Scientist: The target is a DUF3168 domain-containing protein: MTPELSLQKAIRDRLVGSAEITSHVPAANILDRNERPNPTPSIILGECHSVDEGDSIARRLTRIYCDIHVWKREPSTVGVKIIAGHARIALHQRLVLDAGFHCADSRLASVRIMRDPDGETSHAILTLSALVEDLI
The starting minibinder is: GEPSEAQMLLLRSIEDQWRWSLWRGERPADDDVITLDVEVEDADGRESGDRLTFTGAQAREIAAYFDRLRAQ

A model of the two together, with the target as the first chain:
């Protein structure tokens, strides 16, 4: 288990556990891989990128950025904005990782809202920044 | 000058659009003109928005720039 995988799992668990989110996005459409075609509406856990903060007395610290993609076929951006708002709330509290890892800090670094050029699909990208400590 | 944080997020939005287009098998031609309306909220809750107009060639070049940045 890597800290990136543990963080991604924790993000998915938090999103699936939110009734506000699942009332808009079926839990089966909250996925941790990119498969074509994406269901709509869907939340797709995107690529994670990590930077070591260096070794310390408290062990290795890693800063991890995870993108969370929200897709919805709709005539405007209202639906993805609602879903993104619920996701912000669901991810506000400290994430609980697998044994051996501790999420010391997490927050949304940015949210981007776009219309796909196809004129039918809205796309939101939430970038979560988390500081993860390796306890082993 | 260096791009601001907001400008970087807008450039990343162009990259994301191009990569998702490729992933869907819908690669833009170099002379296609693409319009993307982007709304951004940064970590401090500051909101901004822009309408980005770019070509497929520009999107490819922006994505290549980020690939090089990641490789450094």
């Amino acid at each position: 288990m890597t800290p990136e995988l543990s963080l991604q799992k924790a993000i998915r668990d938090r999103l699936v556990g939110s009734a506000e989110i699942t009332s808009h996005v079926p839990a089966a459409n909250i996925l941790d891989r990119n498969e074509r075609p994406n269901p709509t509406p869907s939340i797709i856990l995107g690529e994670c990128h990590s930077v070591d903060e260096g070794d310390s007395i408290a062990r290795r610290l890693t800063r991890i950025y995870c993108d969370i993609h929200v897709w919805k076929r709709e005539p405007s951006t209202v639906g993805v904005k609602i879903i993104a708002g619920h996701a912000r709330i669901a991810l506000h509290q400290r994430l609980v990782l697998d044994a051996g890892f501790h999420c010391a800090d997490s927050r949304l670094a940015s949210v981007r809202i776009m219309r796909d050029p196809d004129g039918e699909t809205s796309h939101a990208i939430l970038t979560l920044s988390a500081l993860v400590e390796d306890l082993i | 000058g260096e791009p601001s944080e907001a400008q970087m997020l807008l450039l990343r939005s162009i990259e994301d659009q191009w990569r998702w287009s490729l992933w869907r098998g819908e690669r833009p031609a170099d002379d296609d003109v693409i319009t993307l309306d982007v709304e951004v909220e940064d970590a401090d809750g500051r909101e901004s928005g822009d309408r980005l107009t770019f070509t497929g060639a520009q999107a490819r070049e922006i994505a290549a720039y980020f690939d090089r940045l990641r490789a450094q």

Colleague: All structures and binding outcomes here are computed, not measured.

Scientist: On the binder's first helix, W20 packs against target H69, W71 and H123; on its first strand, V40 meets target R112. Does W20Q with V40I enhance predicted affinity?

Colleague: Yes, and this variant becomes the current lead. Q20 keeps W71 and hydrogen-bonds to target D116, while I40 only grazes the target. The new bond may help, but neither swap is tried alone.

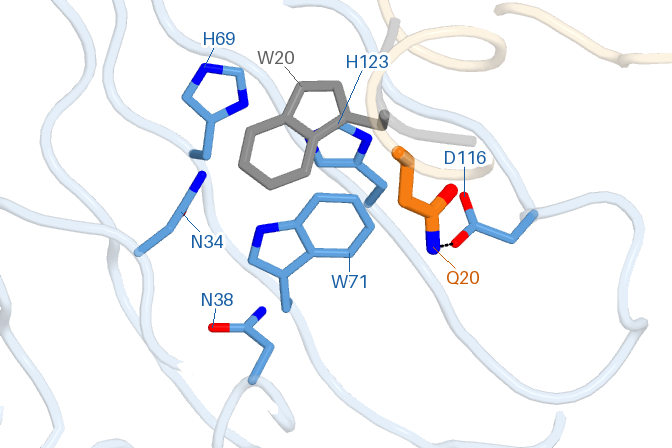
W20Q, old side chain gray and new orange, with target N34, N38, H69, W71, D116 and H123 in blue. Each close-up shows one of several predicted models, with close polar atoms joined by dashes; a bond that most other predictions lack is treated as absent in the text.

Scientist: Binder helix residues L9 and S13 both hydrogen-bond to target R112, L9 through backbone. Does L9Q with S13D affect binding?

Colleague: It seems to: predicted binding weakens greatly. No reliable pose emerges, so contacts cannot explain why.

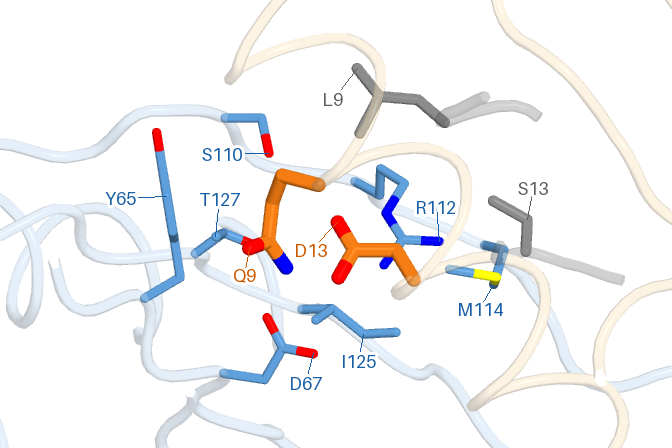
L9Q and S13D laid onto the earlier pose, near target S110, R112, M114 and I125.

Scientist: Binder helix residue D16 salt-bridges target R112 and touches target I125. What is the expected effect of D16W?

Colleague: Binding is expected to diminish. W16 rests against target H69, which probably doesn't repay the lost charge pair.

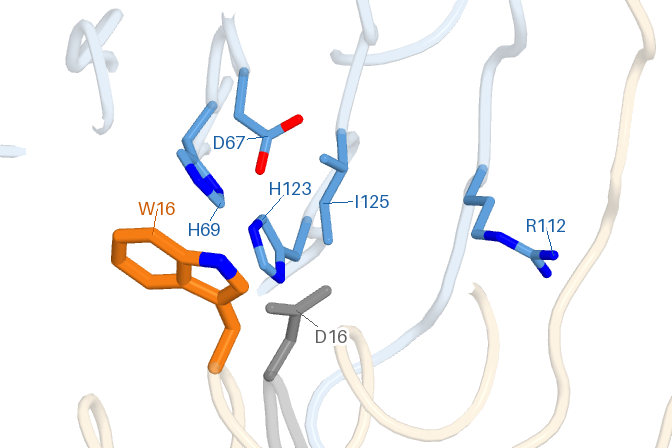
D16W with target D67, H69, R112, H123 and I125.

Scientist: On the binder's strand, V38 touches target R112, while E41 salt-bridges target R88 and pairs backbones with target V111. What would you expect from V38Q with E41L?

Colleague: Much weaker binding, likely. The binder cannot be placed confidently, and the blame cannot be divided between the swaps.

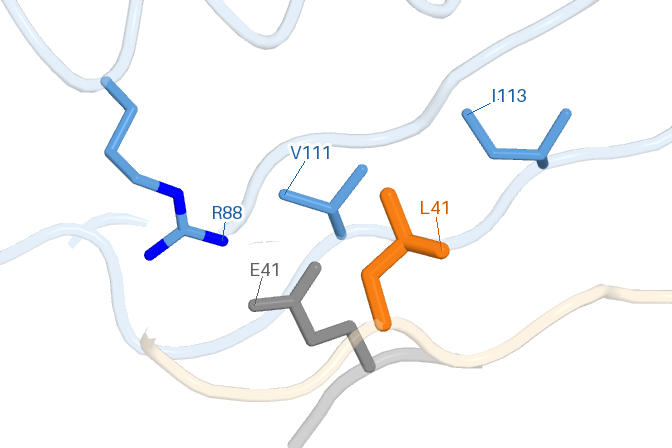
E41L with target R88, V111 and I113.

Scientist: Binder helix residue R12 salt-bridges target D67 near target R112; binder strand residue D42 grazes target A109 and S110. Does R12K with D42K enhance affinity?

Colleague: No, predicted affinity falls. K42 remains peripheral, and K12 only brushes R112. Perhaps the shorter lysine cannot reach D67.

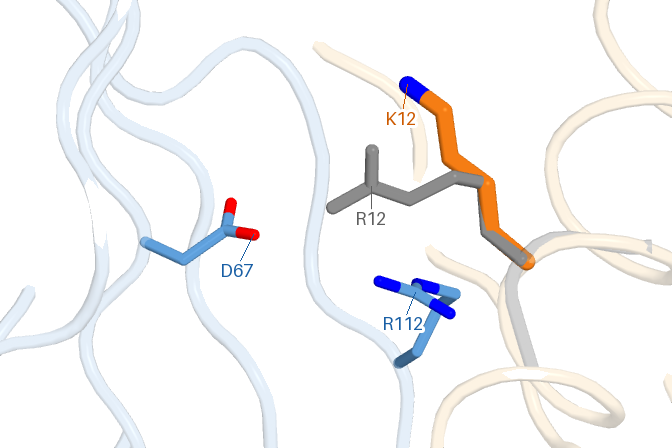
R12K with target D67 and R112.

Scientist: Binder E41 still pairs with target R88 and V111. Does E41Y affect binding?

Colleague: It seems to: predicted binding improves, making this the current lead. Y41 loses the salt bridge, keeps the backbone bond and lies against target I113. Covering that hydrophobic side chain plausibly outweighs an exposed charge pair.

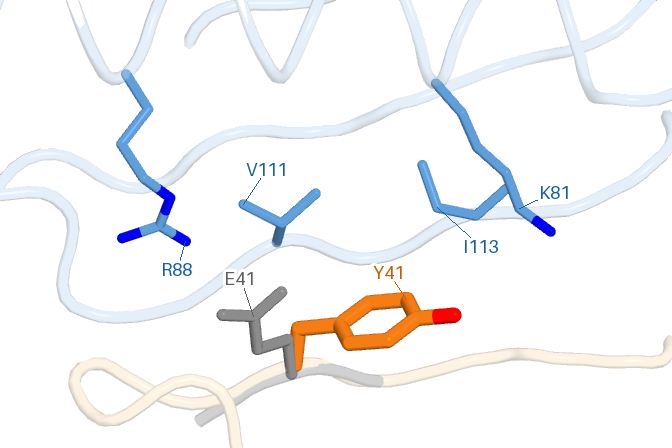
E41Y with target K81, R88, V111 and I113.

Scientist: On the binder's helix, D16 now grazes target H69, and W23 contacts target N38, W71 and T121. What should D16W with W23R do?

Colleague: It is expected to diminish binding sharply. W16 reaches target H69, W71 and H123, and R23 hydrogen-bonds to target N34. Losing W23's packing and binder S13's bond to target R112 may outweigh those gains.

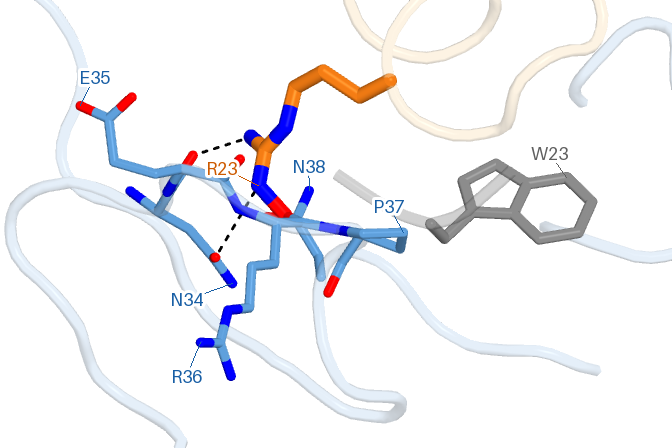
W23R, the old binder laid onto the new pose, with target N34, R36 and N38.

Scientist: Binder S13 bonds to target R112, and binder Y41 covers target I113. What would you expect from S13D with Y41N?

Colleague: Far weaker binding, probably. Removing the ring could matter, but there is no dependable pose to inspect.

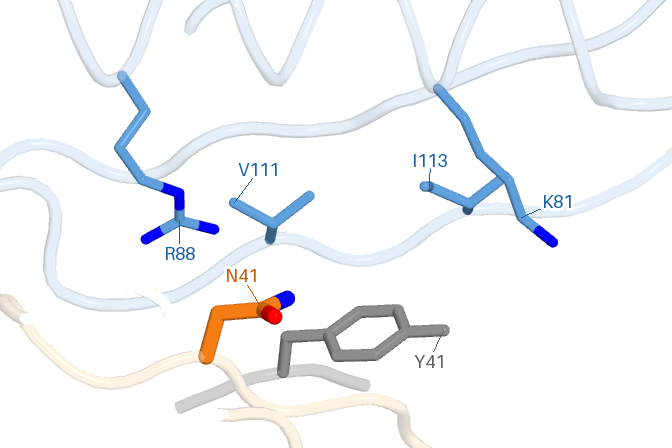
Y41N with target K81, R88, V111 and I113.

Scientist: Does S13D alone, replacing that hydrogen-bond partner of target R112, enhance affinity over the current lead?

Colleague: No, modelled affinity diminishes. D13 salt-bridges R112 and touches target I125, but the pose shifts and the binder's strand loses contacts with target I113 and M114. That may cost more than the bridge earns.

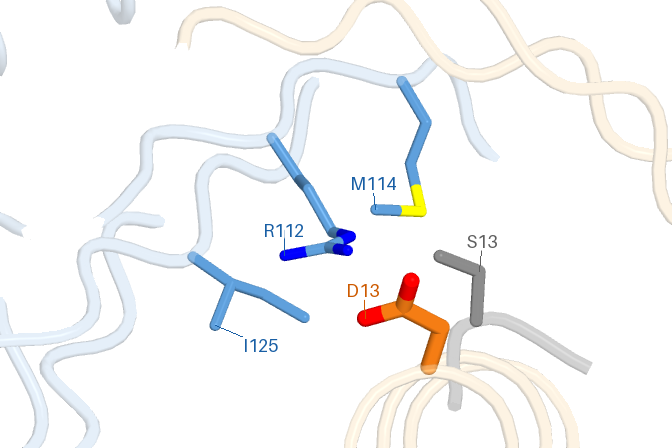
S13D with target R112, M114 and I125.

Scientist: With binder S13 bonded to target R112 and binder D16 hardly reaching target H69, does combining S13D and D16W affect binding?

Colleague: It seems to: predicted binding improves, and both swaps join the current lead. D13 salt-bridges R112, W16 nestles against target H69, W71 and H123, and binder R12 gains target I125 and T127. Each swap hurts alone, though D16W's solo trial uses an earlier lead. Possibly D13 supplies the acidic partner for R112, freeing position 16 to cover the aromatic patch.

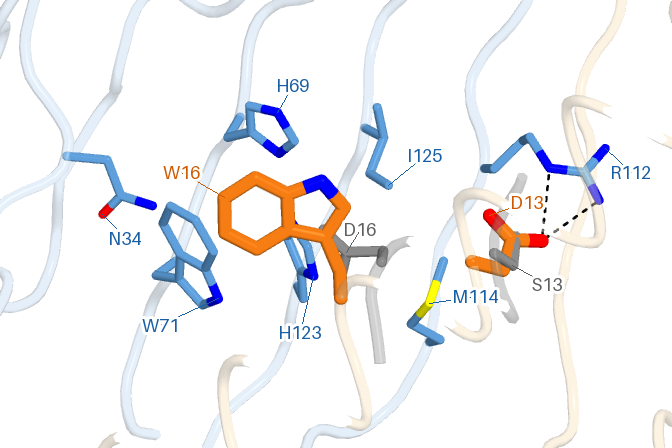
D16W and S13D with target H69, W71, R112, M114 and H123.

Scientist: Binder L9 leans on target R112, and binder strand residue D37 skims target I113 and M114. What is the expected effect of L9E with D37F?

Colleague: Binding is expected to drop steeply, although E9 salt-bridges R112. F37 makes little contact, and binder R12 loses target I125 and T127. An added charge pair apparently cannot offset the disruption.

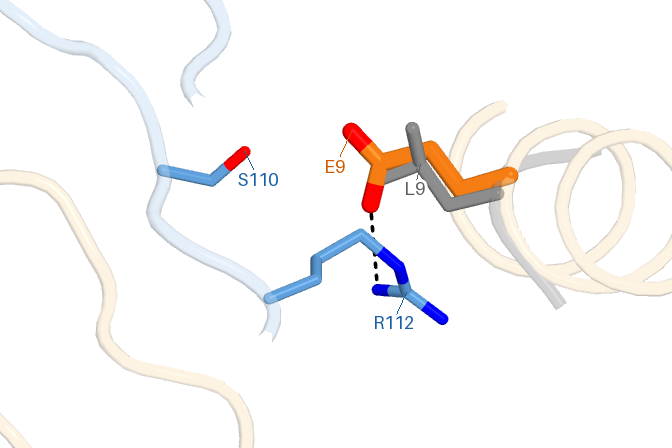
L9E with target S110 and R112.

Scientist: What would you expect from L9Q alone, at that same contact with target R112?

Colleague: Much weaker binding, likely. Q9 still touches R112, but binder R12 loses the same contacts. Leucine's nonpolar bulk may seat this end of the helix better than a polar side chain.

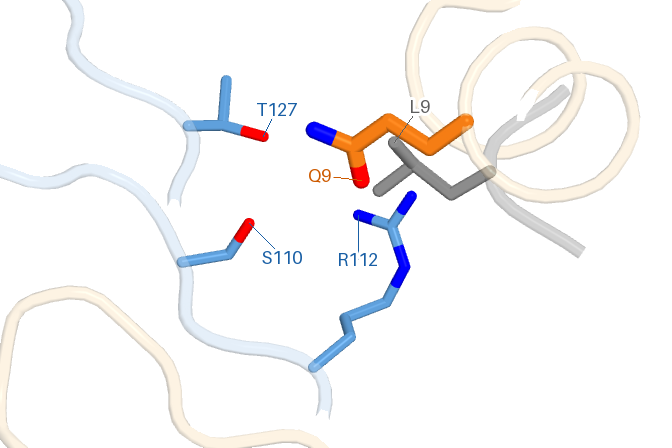
L9Q with target S110, R112 and T127.

Scientist: Binder W23 now rests on target R36, and binder Y41 on target V111 and I113. Does W23Y with Y41D enhance affinity?

Colleague: No, predicted affinity is greatly diminished, with no trustworthy pose. Aspartate would seem ill suited to that hydrophobic patch, but its effect isn't isolated.

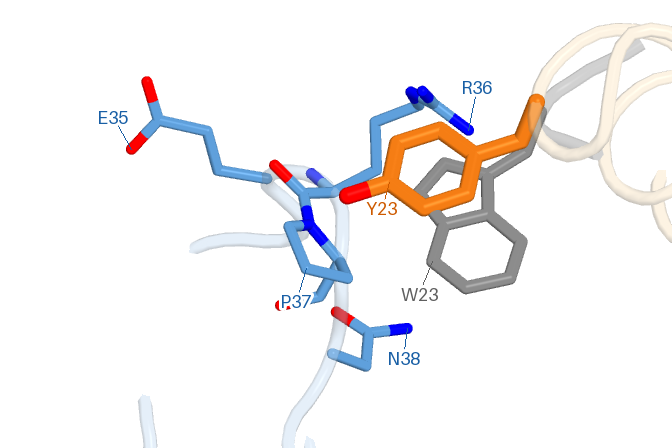
W23Y laid onto the earlier pose, with target E35, R36, P37 and N38.

Scientist: Binder L9 touches target R112; binder strand residue E39 salt-bridges target K81 and pairs backbones with target I113. Does L9K with E39D affect binding?

Colleague: It seems to: modelled binding weakens severely, and the pose shifts. K9 bridges to target D67 but sits near positive R112. The shorter D39 keeps the backbone bond and loses K81. Either change could hurt.

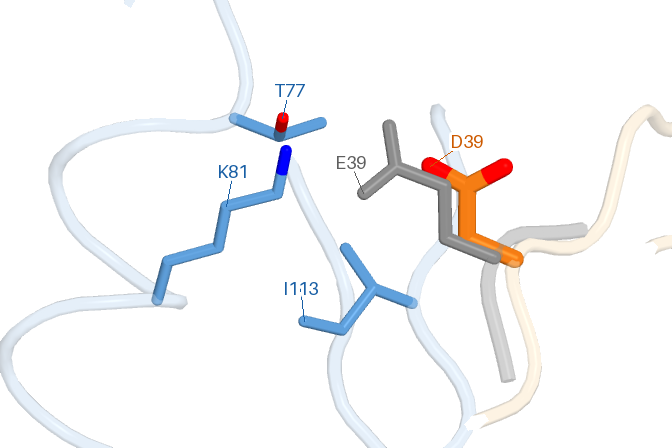
E39D with target T77, K81 and I113.

Scientist: On the binder's helix, L10 brushes target R112, and R24 salt-bridges target D118 near target R73. What should L10W with R24S do?

Colleague: It is expected to diminish binding greatly. W10 adds little contact, and S24 scarcely reaches D118. The lost bridge is a plausible, unconfirmed cause.

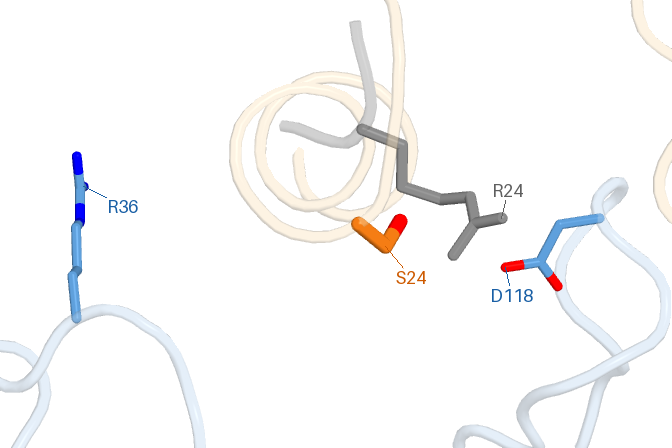
R24S with target R36 and D118.

Scientist: Binder W23 lies against target R36. What would you expect from W23R alone?

Colleague: Far weaker binding, probably. R23 still touches R36, but an aromatic ring suits an arginine neighbour, whereas another positive charge likely repels it.

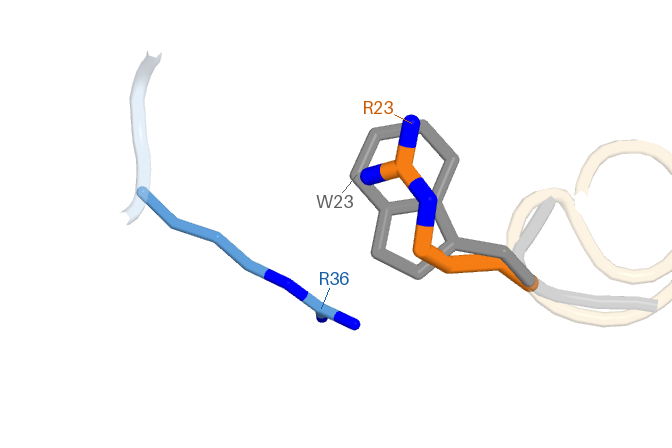
W23R, the old binder laid onto the new pose, with target R36.

Scientist: Binder Y41 covers target V111 and I113. Does Y41N alone enhance affinity?

Colleague: No, predicted affinity drops sharply. N41 keeps the backbone bond to V111 but loses the packing, suggesting the ring matters. Binder R12 also loses target I125 and T127, though that happens with several unrelated swaps, so it may reflect a general loosening.

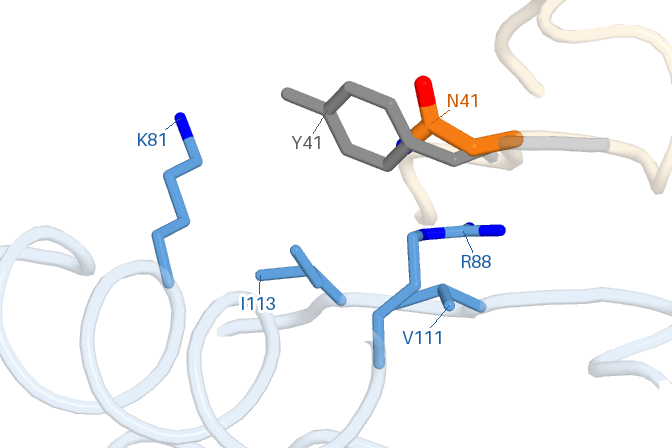
Y41N with target K81, R88, V111 and I113.

Scientist: Which design comes out best?

Colleague: The one carrying S13D, D16W, W20Q, V40I and E41Y, predicted to bind far better than the start, with a confidently modelled interface: GEPSEAQMLLLRDIEWQWRQSLWRGERPADDDVITLDVEIYDADGRESGDRLTFTGAQAREIAAYFDRLRAQ

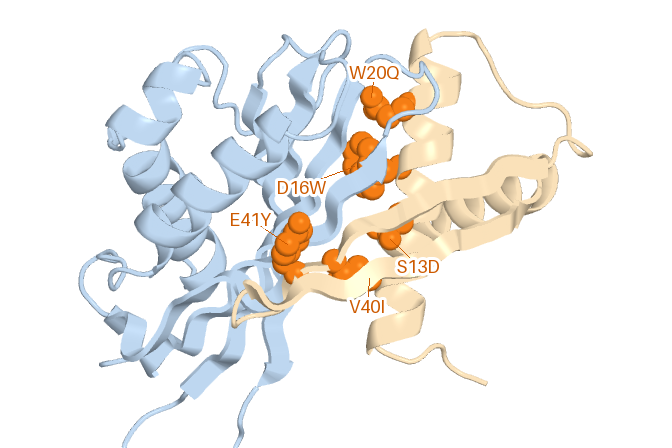
The final complex, target pale blue and binder pale orange, with side chains that differ from the start as orange spheres.

Scientist: What does this target want from a binder?

Colleague: The predictions favor a strand and adjoining loop that pair backbones with target I113, V111 and A109 through binder positions 39, 41 and 43. Tyrosine at 41 covers the hydrophobic patch, and glutamate at 39 is long enough to reach target K81.

On the binder's helix, they favor aspartate at 13 for target R112, together with tryptophan at 16 for target H69, W71 and H123. They also favor leucine at 9 and tryptophan at 23. Three more binder residues have support only from paired swaps: R12 for target D67, Q20 for target D116, and R24 for target D118.

They disfavor polar or charged replacements at binder position 9, arginine at 23, small polar residues at 41, and introducing either D13 or W16 without the other.